# Designing a minibinder for a 4Fe-4S ferredoxin-type domain-containing protein

The target is a 4Fe-4S ferredoxin-type domain-containing protein.

Target sequence: MVKNAFFQEINGNFGFGCMRLPMNGDEVDFDQFNQMIDKFIASGLNYFDTAHGYINGKSELAIAKCLSGRYDRSKFLLADKLTDVFFNKQEDIRPFFMNQLEWCGVEYFDFYLMHAQNKDNYKKFKACQAYETAYELKKEGYIKHLGLSFHDSADVLDMILTEHQEVEFVQIQFNYVDYEDASVQSRKVYDVCVKHNKPVVVMEPVKGGSLVNLPQDADAIFREMGDMSNASYALRFAASFPQMTMVLSGMSTMEQMEDNLSFMADFKPLDENEMGAVAKVTGIFKNLNLIPCTGCRYCVEENHCPKNIRIPDLFSAKNAHEAFHDWNAGMYHDIVCQDNGKASDCIKCGKCEHVCPQHLPIRDLLVTVAETFE

Starting binder sequence: MDLSKVVNKEVQERLEKLVKLFDEKMEKKLKEAEETGSEELFEEIEQDYINLEQHLEYLIAFNGGYQ

Modelled complex:
């Protein structure tokens, strides 16, 4: 296991993202999650990432049952987060934090992040002195490393890191499609992290699964390279940059776990030929004009659309329509709408956009969904 | 493919409905292909199943995959 360049307690450079856990209906499948945790830890890895918004609070509870309730505290590292929607004023923060310790079944977090920072919610974090409150919790021994996760332009990150030098690491969206994207700005945001000498945690290395299940012509490019999975090129791309301390992946099945471990447990960076293939796949993606939704479901799980529009489900239908050009996407759209709001029911309130970590113009994108399927 | 192993229950139920509607449409196409002897319709049916499988795999992966 390669020693982590930035944090001695981290084993390797691959972490278990707990946003997309194995489910049995509306509940976490604890037996499957237990088996995946056991495999992950047996491979020598130890980094786990959660948040209260994940699976409507069930991710943190699953951590308590399946990880902290079964393993000695020295066997794992836990990252958790302070999310905008769970506090309204400074005095709300400490009680919420203490509840998270209880929900996760731990007495401290190894990593604690100001969640999903952008120019708008940062105003609330400043007004509530959230960074200062978390730093006090760190001084009290409840947090080992204080960080933030980030969802805005490079200029916004530069400002936040200038104002809050106590931030020790930054979690960013980073994958080969977003690398040069003008909106997501993965490269420019990464460069700001380098400028401020902050270790980087990667989220969305497979872009919500979009980089795993590629259109046929993109998939063929990787199939010609050999037997490595599509996930391997995405995760290894993200892990190949020198400022990266951790690459997170959400894994819902043992098969995903086993594949990711097969190339991340003994990590090798992409070679020049593999980078060339990644560039070709990136070009194909850019020509499809897909909605860059990652399926995180914050807009339906942390926010209630007043018209009950299932935004990620409609976006996935739109993307399937664009990628495959057949009528099955329309039937799926219609099935989603049988018991839920249509895209055209949108009242333009903007609540969904406030919680979207991708900063998608959801109200405008819903118009395109309606134009395509209605 | 085994939709009973789809992680997200809501998605599983929607995909089961999709497959049922798809199968009904393909049943009608197959009857027409058999009645007319059309090689073109048989080829369309084969391609439609391939497209459905790609769509199902995409939708499943996007929504958390298989258990």

All structures and binding outcomes here are computed predictions, untested by experiment.

## Trial 1: Asp48 to Lys

Binder Asp48, in helix 2, only grazes the target's Trp327. The binder with Lys here is predicted to match the template (the best design so far), so Asp stays.

Lys48 forms a salt bridge with target Asp326 and lies against Trp327. The charge pair may gain little because water competes for both partners.

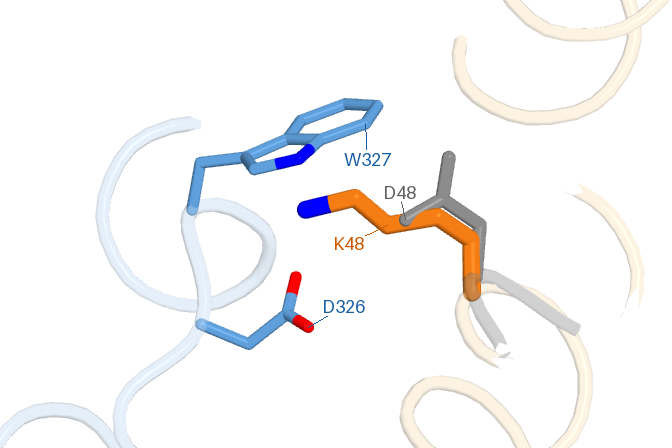
Asp48 to Lys beside target Asp326 and Trp327, with the old side chain in gray, the new one in orange and target residues in blue. Dashes in these pictures mark polar contacts in a single prediction; the text counts only contacts that most of the models share.

## Trial 2: Val7 to Leu, Leu21 to Tyr and Phe62 to Trp

In the binder, loop residue Val7 touches target Met23, and Leu21 in helix 1 rests on target Met331. Phe62 in helix 2 sits against the target's Cys293, Thr294, Gly295, Pro312 and Ser316. Together the substitutions leave a weaker predicted binder, and all are dropped.

The variant has no reliable modeled pose. Each new side chain is larger, so crowding is plausible, but no single substitution can be blamed.

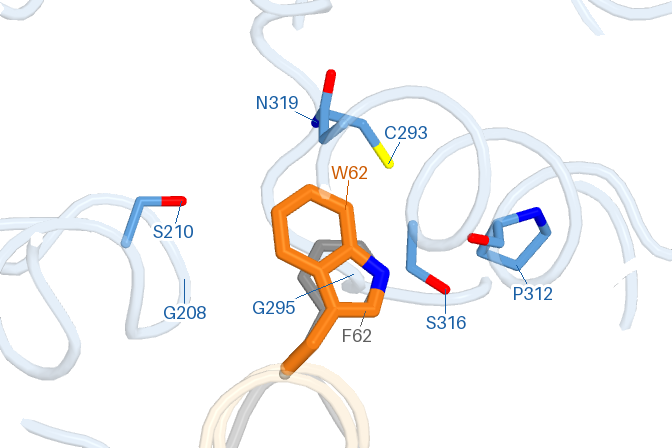
Phe62 to Trp, with the variant overlaid on the earlier pose, near target Cys293, Gly295, Pro312 and Ser316.

## Trial 3: Ala61 to His

Binder Ala61, in helix 2, contacts target Asn213. Binding is modeled with His in its place, which neither helps nor hurts appreciably, and Ala remains.

His61 merely brushes target Gly208, while binder Asp48 settles against target Trp327. The ring seems to find room but no useful partner.

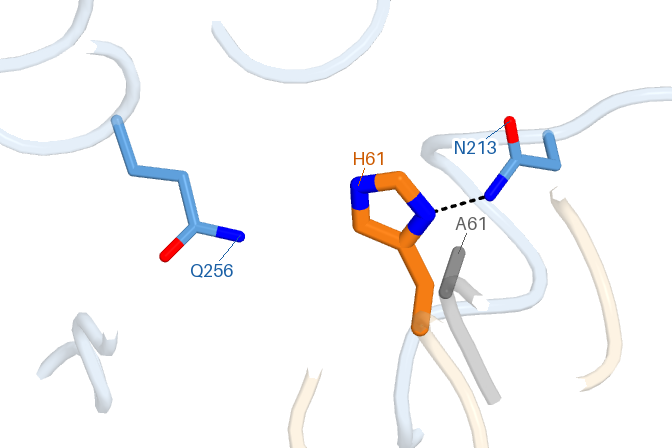
Ala61 to His, with target Asn213 and Gln256.

## Trial 4: Phe22 to Tyr, Phe62 to Tyr and Gln67 to Glu

Binder Phe22, in helix 1, lies against target Trp327 and Asn328, and Phe62 occupies its site by target Cys293 and Pro312. The binder's terminal Gln67 skims target Met23, Ser252 and Thr253. Computationally, the binder carrying all three substitutions binds unfavorably compared with the template, which stands.

The model cannot place this variant with confidence. Burying a tyrosine hydroxyl without a hydrogen-bond partner could be costly at either ring, though the added charge cannot be ruled out.

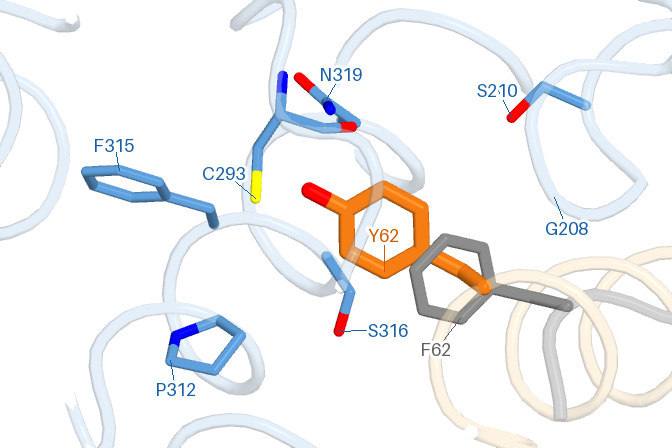
Phe62 to Tyr among target residues including Cys293, Pro312, Phe315 and Ser316.

## Trial 5: Arg14 to Tyr

Binder Arg14, in helix 1, forms a salt bridge with target Asp313 and lies along Tyr332, Ile335 and Val336, but it also approaches the target's positive Arg310. With Tyr in its place, the template is predicted to be outperformed by a wide margin. The variant becomes the new template.

Tyr14 keeps the nonpolar contacts, rests against Asp313 and hydrogen-bonds to target Asn340. An aromatic ring probably suits this partly hydrophobic surface better, and it removes the repulsion from Arg310. Elsewhere, binder Glu10 gains a salt bridge with target Arg297 while nearing the like-charged Asp313. Binder Phe62 loses contact with target Pro312, and binder Asn63 loses its hydrogen bond to Arg297.

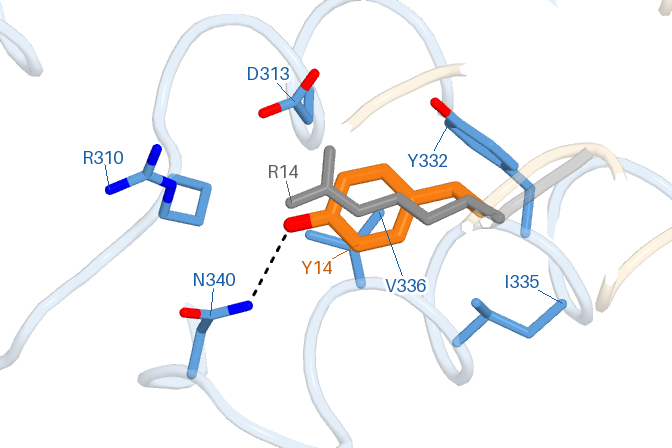
Arg14 to Tyr, with target Arg310, Asp313, Tyr332, Ile335, Val336 and Asn340.

## Trial 6: Leu52 to Arg

Binder Leu52, in helix 2, scarcely reaches target Asn328. Arg, when placed in the template, leaves predicted binding about where it was and is not adopted.

Arg52 makes the same marginal contact, suggesting a position peripheral to the interface. The salt bridge between binder Glu10 and target Arg297 disappears without evident cost.

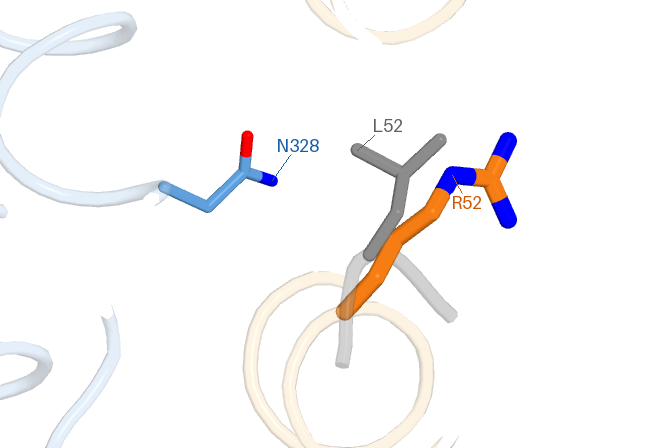
Leu52 to Arg beside target Asn328.

## Trial 7: Glu57 to Gln

Binder Glu57, in helix 2, has a backbone hydrogen bond with target Asn213. The binder with Gln is expected to perform much like the template, so Glu is retained.

Gln57 has no persistent contact with the target. Neither the negative charge nor that hydrogen bond appears essential.

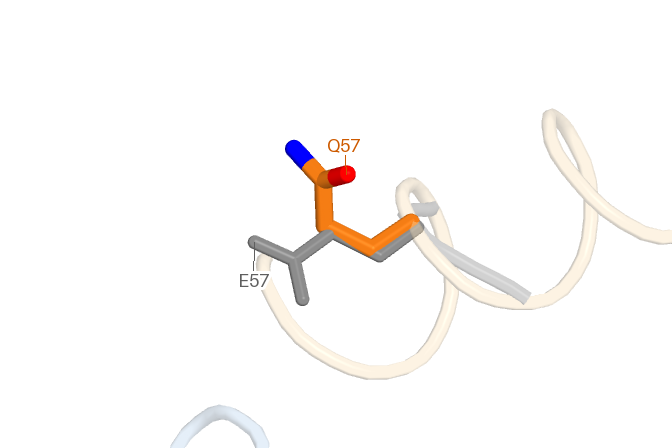
Glu57 to Gln, with the old binder overlaid on the new pose and no target residue near enough to draw.

## Trial 8: Gln54 to Arg

In the template, binder Gln54 in helix 2 makes only slight contact with target Phe324. Substituting Arg yields a stronger predicted binder, which becomes the template.

Arg54 now lies against Phe324. Its long side chain and flat, positive guanidinium group are well suited to an aromatic ring, which may explain the gain.

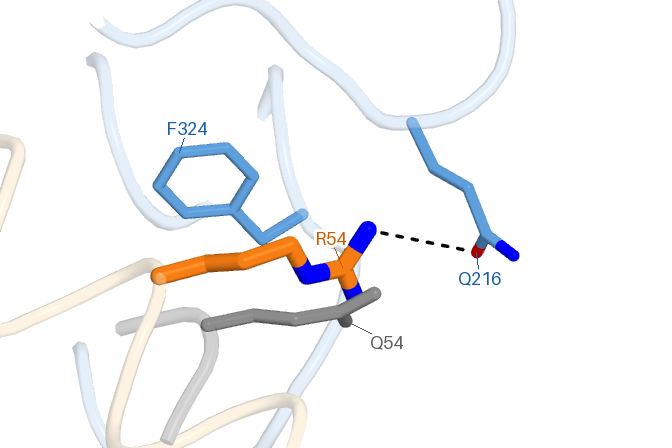
Gln54 to Arg, with target Gln216 and Phe324.

## Trial 9: Phe62 to Pro

Binder Phe62 now contacts target Cys293, Thr294, Gly295 and Ser316. Binding is evaluated with Pro at this position, which is predicted to hurt it, and Phe stays.

Pro62 only brushes target Arg20, Gly208, Thr294, Gly295 and Ser316. New contacts from binder Lys5 to target Thr253 and binder Ala61 to target Gly209 do not compensate. Proline removes the aromatic surface and may distort the helix. Together with the less conclusive Trp and Tyr variants, this suggests a site that fits Phe closely.

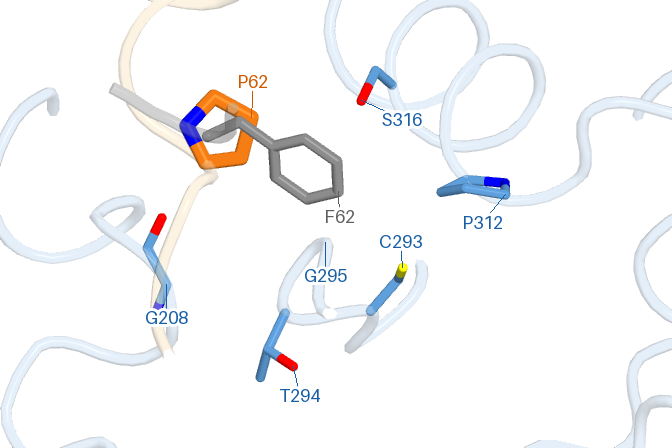
Phe62 to Pro, with target Gly208, Cys293, Thr294, Gly295, Pro312 and Ser316.

## Trial 10: Glu57 to Lys

Binder Glu57 is at the fringe of target Asn213 in the current template. Computationally, the binder carrying Lys binds comparably, and the template is unchanged.

Lys57 touches Asn213 just as lightly, and a new salt bridge between binder Arg54 and target Asp326 brings no net benefit. Negative, neutral and positive residues all fare alike at position 57, probably because the side chain hardly engages the target.

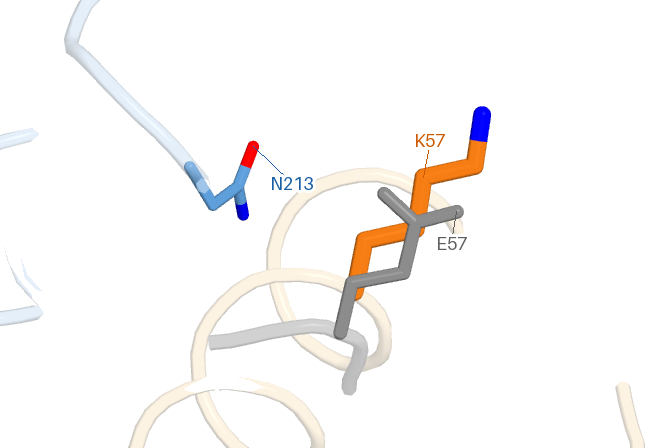
Glu57 to Lys beside target Asn213.

## Trial 11: Tyr58 to Phe

Binder Tyr58, in helix 2, rests on target Ser316, Ala320 and Phe324. If Phe replaces it, the template is predicted to be matched as a binder. Tyr is kept.

Phe58 preserves the contacts with Ala320 and Phe324 and trades Ser316 for Asn319. The ring seems to matter more than the hydroxyl.

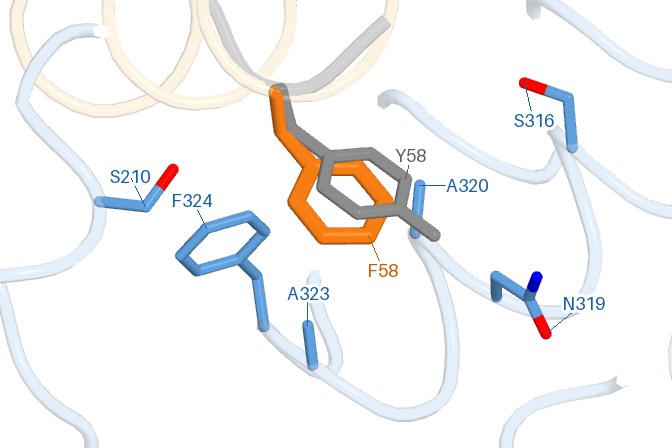
Tyr58 to Phe, with the old binder overlaid on the new pose, near target Ser316, Asn319, Ala320 and Phe324.

## Trial 12: His55 to Ile

Binder His55, in helix 2, contacts target Ala320, Asn328 and Ala329. Ile, when placed in the template, shifts predicted binding favorably and is carried forward.

Ile55 lies against target Phe324, Asp326, Asn328 and Ala329. A branched hydrocarbon may fill this space without the cost of stripping water from histidine. Other contacts appear too: binder Phe22 meets target Asn328, binder Tyr66 meets target Ala231, and binder Asn51 hydrogen-bonds to target Asp326.

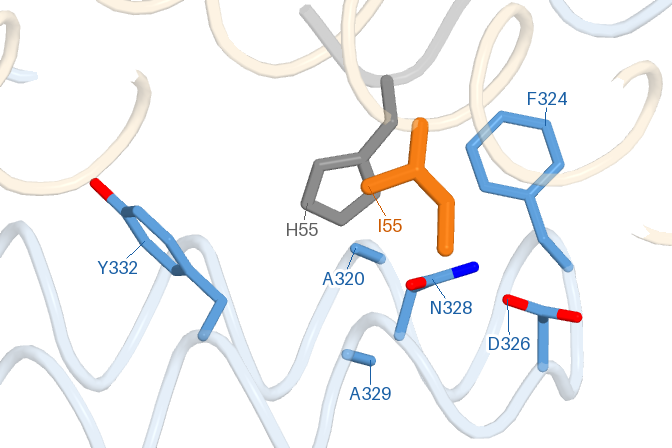
His55 to Ile, with target Ala320, Phe324, Asp326, Asn328, Ala329 and Tyr332.

## Trial 13: Asp48 to Asn, Ala61 to Ser and Asn63 to His

All three positions are in the binder's helix 2. Asp48 leans on target Trp327, Ala61 touches target Asn213, and Asn63 grazes target Arg297 and Asp313. The binder with these substitutions is predicted to outbind the template, and all three are kept.

Asn48 hydrogen-bonds to Trp327, while Ser61 has no lasting target contact. His63 hydrogen-bonds to target Arg297 and Ser316 and nestles against Pro312 and Asp313. Binder Phe62 regains Pro312, although binder Leu18, Ile55 and Glu57 lose their links to target Tyr332, Ala329 and Asn213, respectively. Histidine's ability to combine ring contacts with hydrogen bonding could contribute, but the three effects cannot be separated.

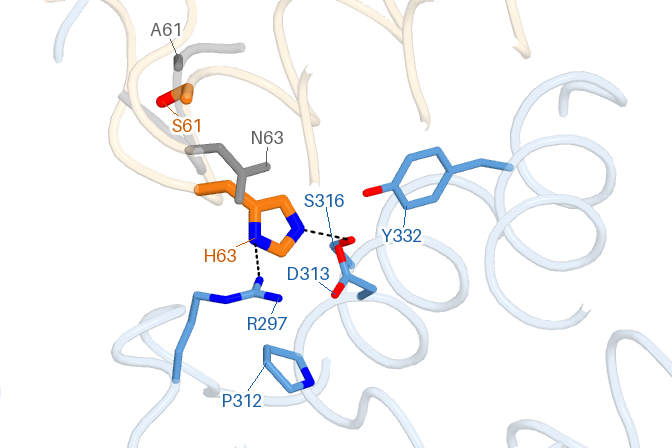
Asn63 to His and Ala61 to Ser, with the old binder overlaid on the new pose, and target Arg297, Pro312, Asp313, Ser316 and Tyr332.

## The resulting design

The best design carries Tyr14, Asn48, Arg54, Ile55, Ser61 and His63. It is predicted to bind far better than the starting binder, with a confidently modeled interface.

Final binder sequence: MDLSKVVNKEVQEYLEKLVKLFDEKMEKKLKEAEETGSEELFEEIEQNYINLERILEYLISFHGGYQ

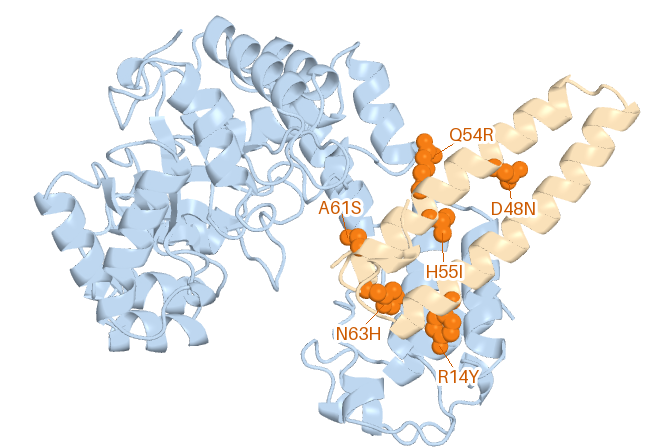
The final complex, with the target in pale blue, the binder in pale orange and side chains that differ from the start as orange spheres.

## What the predictions favor against this target

On binder helix 1, the predictions favor a neutral aromatic residue with a polar tip at position 14, where Tyr covers target Tyr332, Ile335 and Val336 and reaches Asn340. Binder Leu15, Leu18, Leu21, Phe22 and Met26 extend this nonpolar face toward target Met331 and Trp327. Binder Glu10 pairs with target Arg297 and Arg310, and binder Lys17 with target Asp339, though neither is varied in these trials.

On helix 2, they favor Ile at 55 and an aromatic ring at 58, both beside target Phe324, and Phe at 62 against target Cys293, Gly295 and Pro312. Arg is preferred at 54, although its Phe324 contact is not evident in the final model. The hydrogen-bonding Asn48 and His63 are supported only as a set with Ser61. Positions 52, 57 and 61 tolerate the replacements tried.

The predictions argue against Arg at 14, next to target Arg310, and against Pro at 62. Trp or Tyr at 62 also warrants caution, though each is tested only alongside other substitutions. An extra salt bridge to target Asp326 brings no predicted gain in the trials where it appears; the favored single substitutions instead fit side chains against the target's aromatic and nonpolar surfaces.